Client: The target is an M15 family metallopeptidase from Actinomycetes: MVDRLVTAQTLLPAGLRLLIVECYRPMALQQHYFEAHKERLRAIQPGHDEAWYHRRASRYISPPEVAPHVAGAAVDLTLCTADGTELWMGTQVNDTDSEACHTDSANVSAEAARHRRYLADALTLVGMVNYPTEWWHWSYGDRYWAHVTGAPKARYGPVSSLPGVQSAATAN

The starting minibinder is: MRRYMLEVSDDEEVLPDGTRPRYSLAQSLDDDEPPRLVGALLRRPDGEEVFKRPDELDADEDEAVRYIFDLLREF

Modelled complex:
């Protein structure tokens, strides 16, 4: 079943929607930003070799070969109403200032805990697993998922593993 | 970071040509503005799935939307 998030959406209470937070930059977009920065450096300081520009650009933008996100079978998720109003979950997504971001923290309001249960119940039913220190972080088919579920090896989801892009690439 | 609201179509919704909407993504906007549609997956009567996007997406937004749809299909 390839529609886990779509299925999870149907398991939420009526009126709620999954809100997908872009926590991961596609490799092609990362490559574009990195190359653009190198071109700016070439315009300012011409006459160096490629390795020099690569090293200098790496100070500001991770190069694609070391960017950690190509195995992106994890997503950051929260909830909203159908009009786009975000539910309070006890912390903002990616706020790790305190233990309140831990999924089962007792230091959030009863309302926030209930909202976290809506999310967790739906995602668990479709076979995803949570990072317990980040209520928003859910995975399927990666190394963490394989470890927690006892699967023999991870499924990777890098952009290069999307040759189904050709079947989905009937677009313009 | 961009936020994308997932909207799942009604199972009984069928367009006049027999195409069935499956789901769509809307970019969540600040300040209570309605979310903006950025893509949809449709199923044609022959079972082929077609991904449609607005023409006005810029290149990096279009790539991000495609990545999300590819993730939805991978999951």
């Amino acid at each position: 079943m390839v529609d886990r998030l779509v299925t999870a959406q149907t398991l939420l209470p009526a009126g709620l929607r999954l809100l997908i937070v872009e926590c991961y930059r596609p490799m092609a977009l990362q490559q574009h930003y990195f190359e653009a920065h190198k071109e700016r450096l070439r315009a300012i300081q011409p006459g160096h070799d490629e390795a020099w520009y690569h090293r200098r650009a790496s100070r500001y933008i991770s190069p694609p070969e070391v960017a950690p996100h190509v195995a992106g079978a994890a997503v950051d998720l929260t909830l909203c109403t159908a009009d786009g109003t975000e539910l309070w979950m006890g912390t903002q997504v990616n706020d790790t200032d305190s233990e309140a971001c831990h999924t089962d923290s007792a230091n959030v309001s009863a309302e926030a805990a209930r909202h976290r249960r809506y999310l967790a119940d739906a995602l668990t039913l479709v076979g995803m697993v949570n990072y317990p220190t980040e209520w928003w972080h859910w995975s399927y088919g990666d190394r963490y998922w394989a470890h927690v579920t006892g699967a023999p090896k991870a499924r990777y989801g890098p952009v290069s593993s999307l040759p189904g892009v050709q079947s989905a690439a009937t677009a313009n | 970071m961009r936020r994308y609201m997932l909207e799942v179509s009604d199972d009984e919704e069928v367009l006049p040509d027999g195409t069935r909407p499956r789901y769509s993504l809307a970019q969540s906007l600040d300040d209570d503005e309605p979310p903006r549609l950025v893509g949809a997956l449709l199923r044609r009567p022959d079972g082929e799935e077609v991904f449609k996007r607005p023409d006005e997406l810029d290149a990096d937004e279009d790539e991000a939307v495609r990545y999300i749809f590819d993730l939805l299909r991978e999951f």

Consultant: All structures and binding effects here are computed estimates that would need confirming by experiment.

Client: Judge the variant with binder Asp70 to Pro and Leu72 to Val: does binding drop?

Consultant: Yes, predicted binding drops sharply. These helix residues originally rest against target Leu162 and Leu5, respectively, and the variant has no reliable pose. Proline may disrupt the helix and valine shortens a hydrophobic side chain, but their effects cannot be separated.

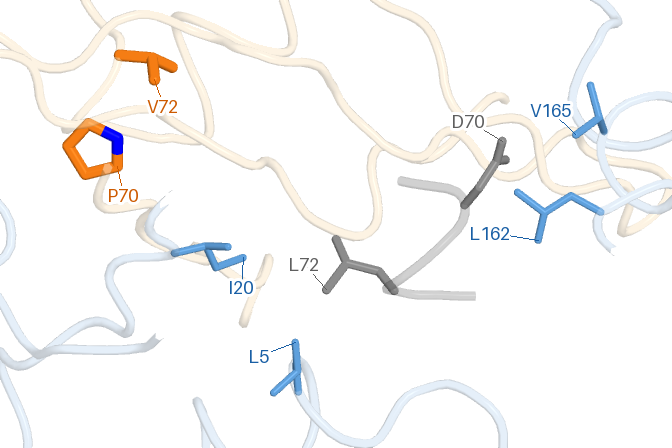
Asp70 to Pro and Leu72 to Val, overlaid on the earlier pose near target Leu5 and Leu162, with old side chains gray, new ones orange and target residues blue. Only one of the repeated predictions is pictured each time, with dashes for its possible hydrogen bonds; the discussion ignores those that don't recur across predictions.

Client: Suppose someone swaps Leu72 to Trp and Arg73 to Met. Is that an upgrade?

Consultant: No, a large predicted downgrade. Binder Leu72 meets target Leu5, while Arg73 has no consistent partner. No convincing complex emerges, perhaps because tryptophan fits poorly in leucine's place.

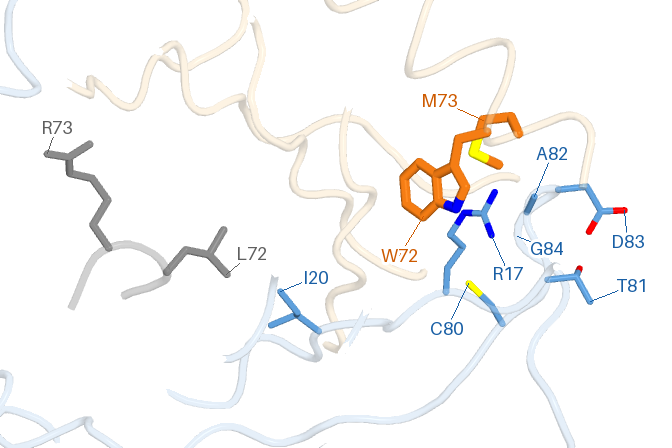
Leu72 to Trp and Arg73 to Met, overlaid on the earlier pose with target Arg17, Ile20 and Cys80.

Client: Does Ser28 to Val render the binder less effective?

Consultant: No, it is predicted to be about equally effective. In this loop, serine grazes target Leu19 and Gly84, while valine nestles against them. However, the pose shifts: binder Leu72 and Phe75 leave target Leu5, and binder Glu49 approaches the like-charged target Asp3, possibly cancelling the benefit.

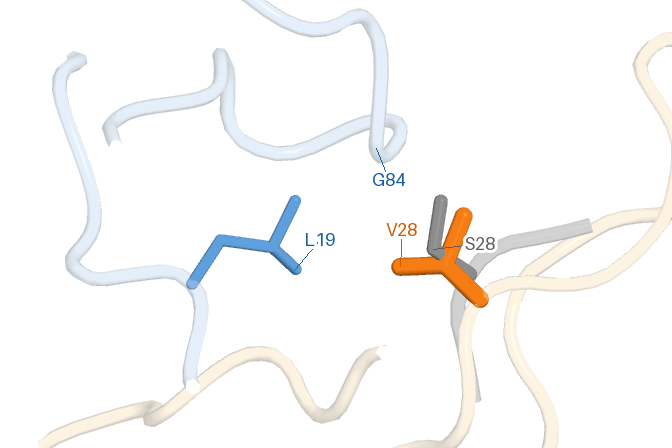
Ser28 to Val beside target Leu19 and Gly84.

Client: Does Leu72 to Phe with Arg73 to Lys strengthen binding?

Consultant: No, predicted binding gets much weaker, with no dependable pose. Lysine preserves the charge at a position with no regular target contact, so I suspect replacing the leucine that meets target Leu5 matters more.

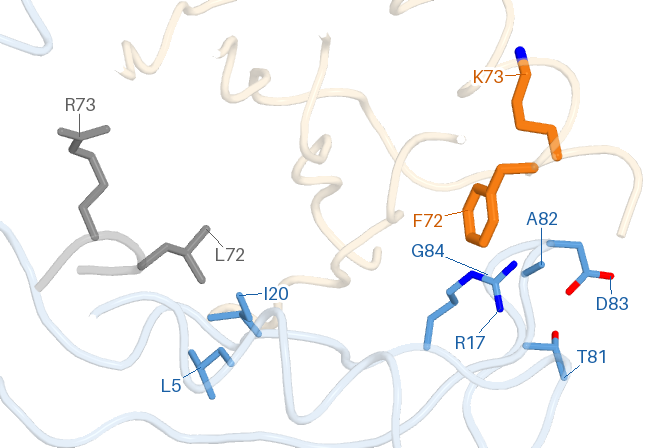
Leu72 to Phe and Arg73 to Lys, overlaid on the earlier pose with target Leu5, Arg17 and Ile20.

Client: With Arg2 to Tyr and Ser28 to Asn, does the binder hold on less or more avidly than the current lead?

Consultant: Far less avidly, the prediction says. In the lead, binder Arg2 makes a backbone hydrogen bond with target Glu22, and Ser28 brushes target Leu19 and Gly84. The variant cannot be placed reliably. Losing a positive charge beside that glutamate may contribute.

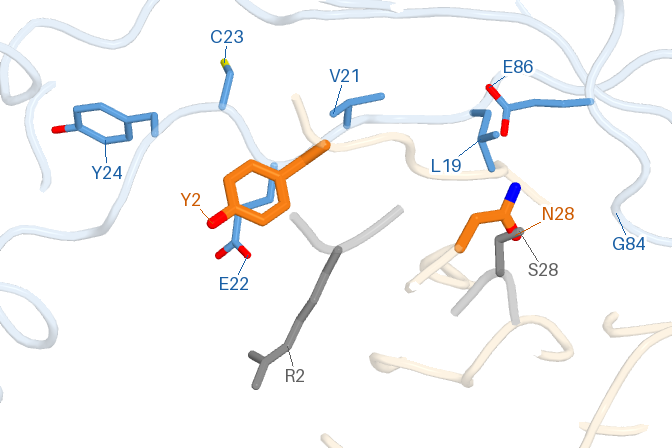
Arg2 to Tyr and Ser28 to Asn, overlaid on the earlier pose near target Leu19, Glu22 and Gly84.

Client: Summarise the binding consequence of Phe51 to Leu.

Consultant: Enhanced predicted binding, making this the current lead. Neither side chain at this strand position consistently touches the target, so direct contacts don't explain it. Elsewhere, binder Tyr67 and Ile68 gain contact with target Glu22, while Leu72 and Phe75 lose target Leu5. The binder may settle differently.

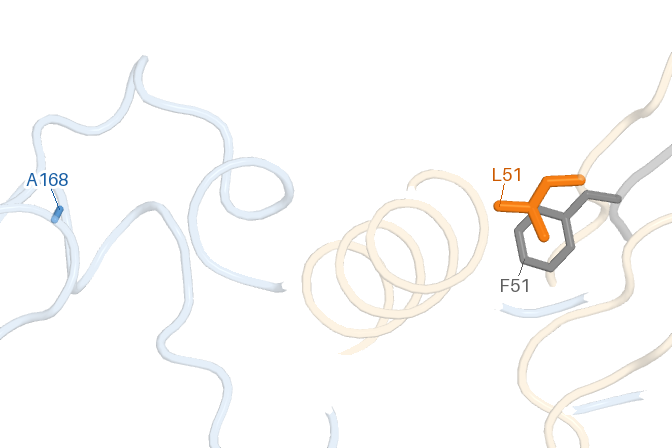
Phe51 to Leu with target Ala168.

Client: Judge Glu63 to Ala with Tyr67 to His: does binding drop?

Consultant: Yes, it is predicted to drop steeply. Binder Glu63 hydrogen-bonds to target Tyr24, and Tyr67 lies against target Glu22, Tyr24 and Pro68. Alanine loses its partner and histidine only skims target His69, which probably loosens the helix's hold.

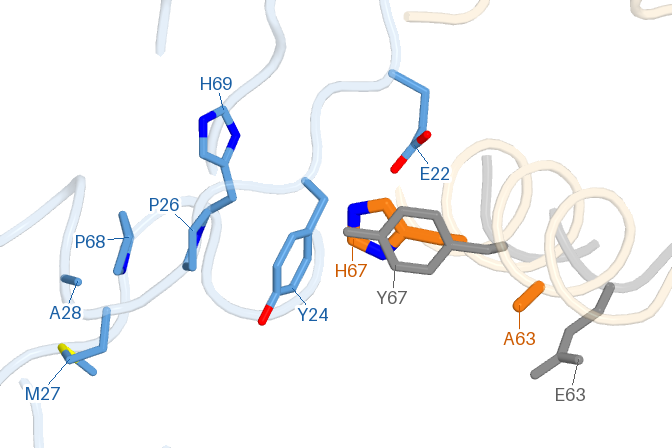
Glu63 to Ala and Tyr67 to His near target Glu22, Tyr24, Pro68 and His69.

Client: Would Ser28 to Trp be an upgrade?

Consultant: No, a predicted downgrade. Tryptophan covers target Leu19, Cys80 and Gly84, far more than serine reaches. Yet binder Pro35 loses target Gly84 and Leu72 loses target Ile20, suggesting that the large ring displaces other contacts.

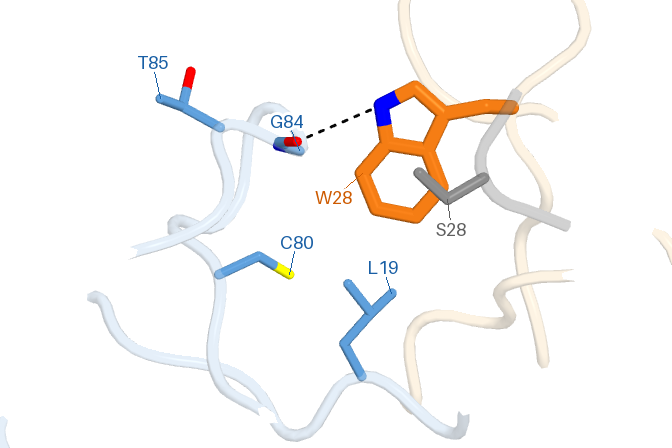
Ser28 to Trp beside target Leu19, Cys80 and Gly84.

Client: Do Arg3 to Glu and Ala64 to Lys make the binder less effective?

Consultant: Yes, far less effective in the prediction, with no trustworthy pose. Binder Arg3, on the first strand, lies on target Leu19 and forms a salt bridge with target Glu86, which glutamate would be expected to repel. Lysine may also crowd target Tyr24, where the helix's small Ala64 fits.

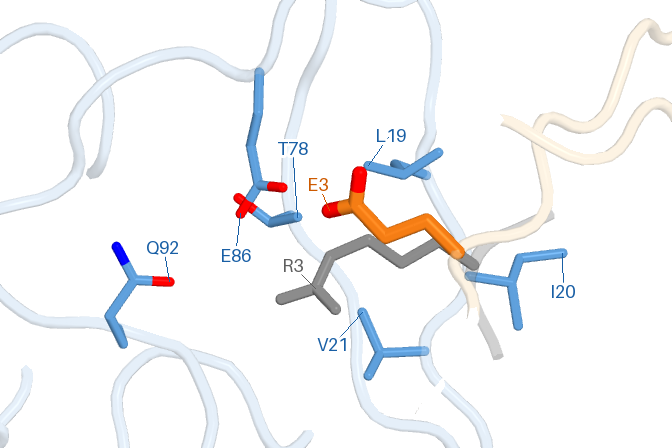
Arg3 to Glu, overlaid on the earlier pose near target Leu19 and Glu86.

Client: Does Tyr4 to Phe with Leu72 to Ala strengthen binding?

Consultant: No, modelled binding gets much weaker, and no clear pose remains. Binder Tyr4 bonds to target Ile20 through its backbone, which phenylalanine could also do. Leu72 here touches target Val2 and Ile20, so shrinking it seems the likelier cause.

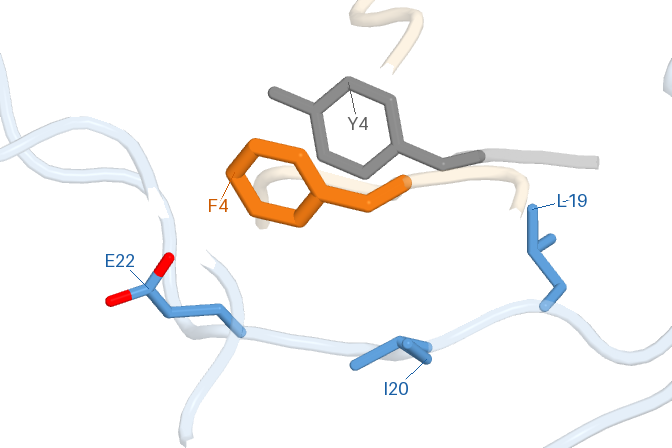
Tyr4 to Phe near target Leu19, Ile20 and Glu22.

Client: With Ser28 to Val and Glu74 to Arg, is binding less or more avid than the current lead's?

Consultant: More avid, as predicted, so both changes join Leu51 in the current lead. Valine again fits against target Leu19 and Gly84. At the helix end, glutamate scarcely reaches target Met1, whereas arginine rests on target Ala73, and binder Phe75 gains target Ala74, Val75 and Met128. Valine alone was neutral earlier, hinting at arginine or the combination.

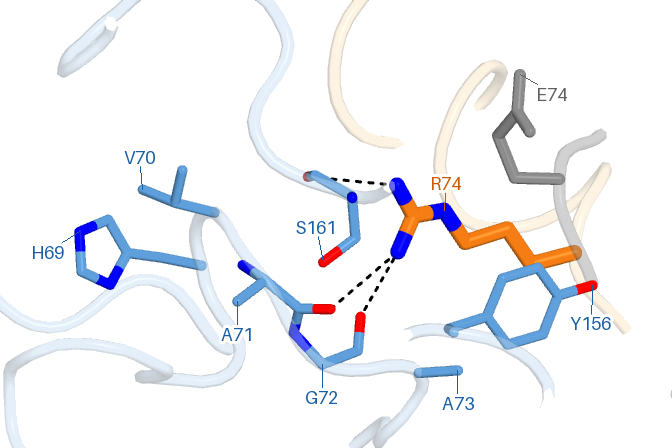
Glu74 to Arg near target Gly72, Ala73 and Tyr156.

Client: Summarise the consequence of Met5 to Gln with Tyr67 to His.

Consultant: Greatly reduced predicted binding. Binder Met5 lies against target Arg17, Cys80 and Ala82; glutamine trades that for a hydrogen bond to Ala82's backbone. Histidine gains target Tyr24 and Pro68, where this lead's Tyr67 has no stable contact. Binder Leu6 also loses its backbone bond with target Leu18, so weakened strand pairing is a plausible explanation.

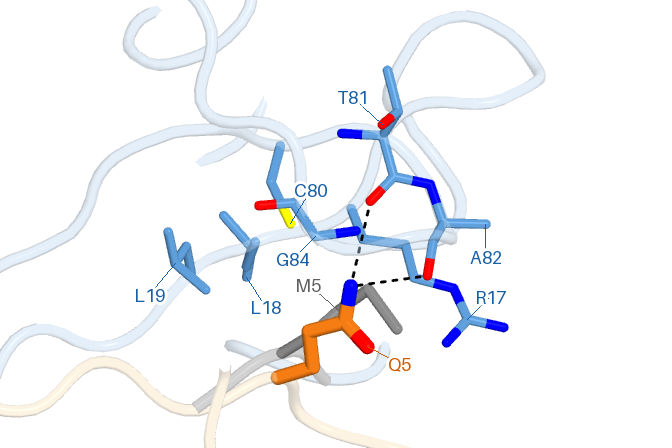
Met5 to Gln near target Arg17, Cys80 and Ala82.

Client: Judge Arg3 to Leu with Glu7 to Leu: does binding drop?

Consultant: Yes, predicted binding falls heavily, leaving no credible pose. These strand residues form salt bridges with target Glu86 and Arg17, respectively. Leucine can form neither, which probably explains the loss.

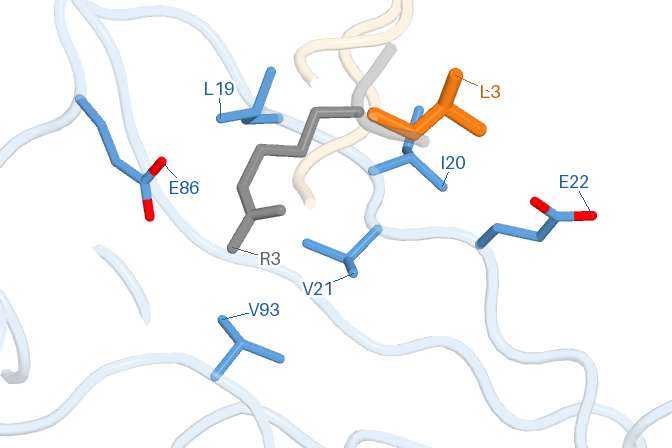
Arg3 to Leu, overlaid on the earlier pose near target Leu19 and Glu86.

Client: Suppose we take Tyr23 to Phe and Arg74 to Asp. An upgrade?

Consultant: No, a downgrade in the model. On the second strand, binder residue 23 moves from target Val6 to Val2. Aspartate gives up arginine's contact with target Ala73 and hardly reaches target His69. Its shorter reach or negative charge may matter, though neither change is isolated.

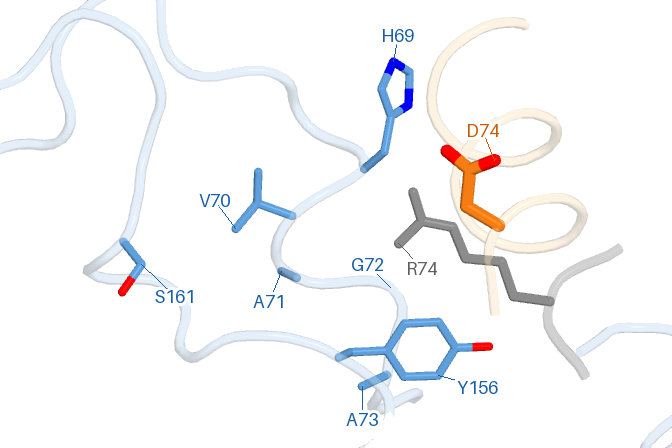
Arg74 to Asp near target His69, Ala73 and Tyr156.

Client: Do Tyr4 to Phe and Phe75 to Ile render the binder less effective?

Consultant: No, more effective by prediction, and both are kept. Binder Phe4 retains the backbone bond with target Ile20. At the binder's tail, Ile75 leaves target Ala73, Ala74, Val75 and Met128, keeps Tyr140, and gains Leu5, Tyr156 and another hydrogen bond to Arg4. The branched side chain may fit better, but credit belongs to the pair.

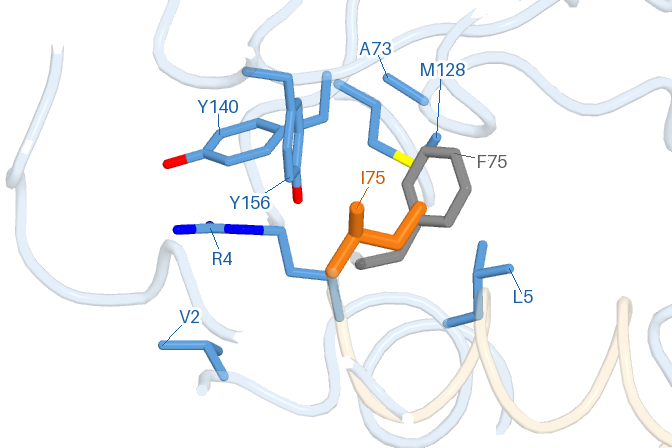
Phe75 to Ile near target Arg4, Leu5, Tyr140 and Tyr156.

Client: Which design is best overall?

Consultant: That last one, which has a confidently modelled interface and is predicted to bind far better than the start. It carries Phe4, Val28, Leu51, Arg74 and Ile75: MRRFMLEVSDDEEVLPDGTRPRYSLAQVLDDDEPPRLVGALLRRPDGEEVLKRPDELDADEDEAVRYIFDLLRRI

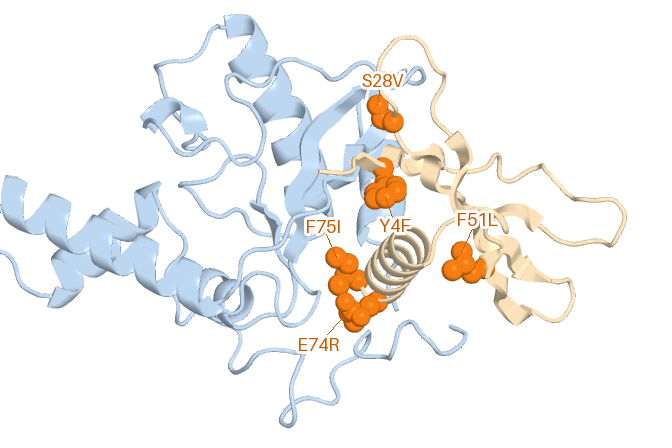
The final complex, with the target pale blue, the binder pale orange and changed side chains as orange spheres.

Client: What does this target want from a binder?

Consultant: The predictions favor a strand whose backbone pairs, through binder residues 2, 4 and 6, with target Glu22, Ile20 and Leu18. Along it, they favor Arg2, Arg3 and Glu7 opposite target Glu22, Glu86 and Arg17, and a hydrophobic Met5 against target Cys80 and Ala82.

They also favor a hydrophobic helix face and tail, with binder Ile68 on target Ile20, Leu71 on target Ala73 and Val75, and Leu72 and Ile75 on target Leu5. The long binder Arg74 reaches target Gly72 and Tyr156, a compact valine suits loop position 28, and Leu51 seems to help indirectly.

They disfavor tryptophan at 28 and, judging only from paired changes, removing the strand's charges, a polar residue at 5, histidine at 67, proline at 70, aspartate at 74, or making Leu72 larger or smaller.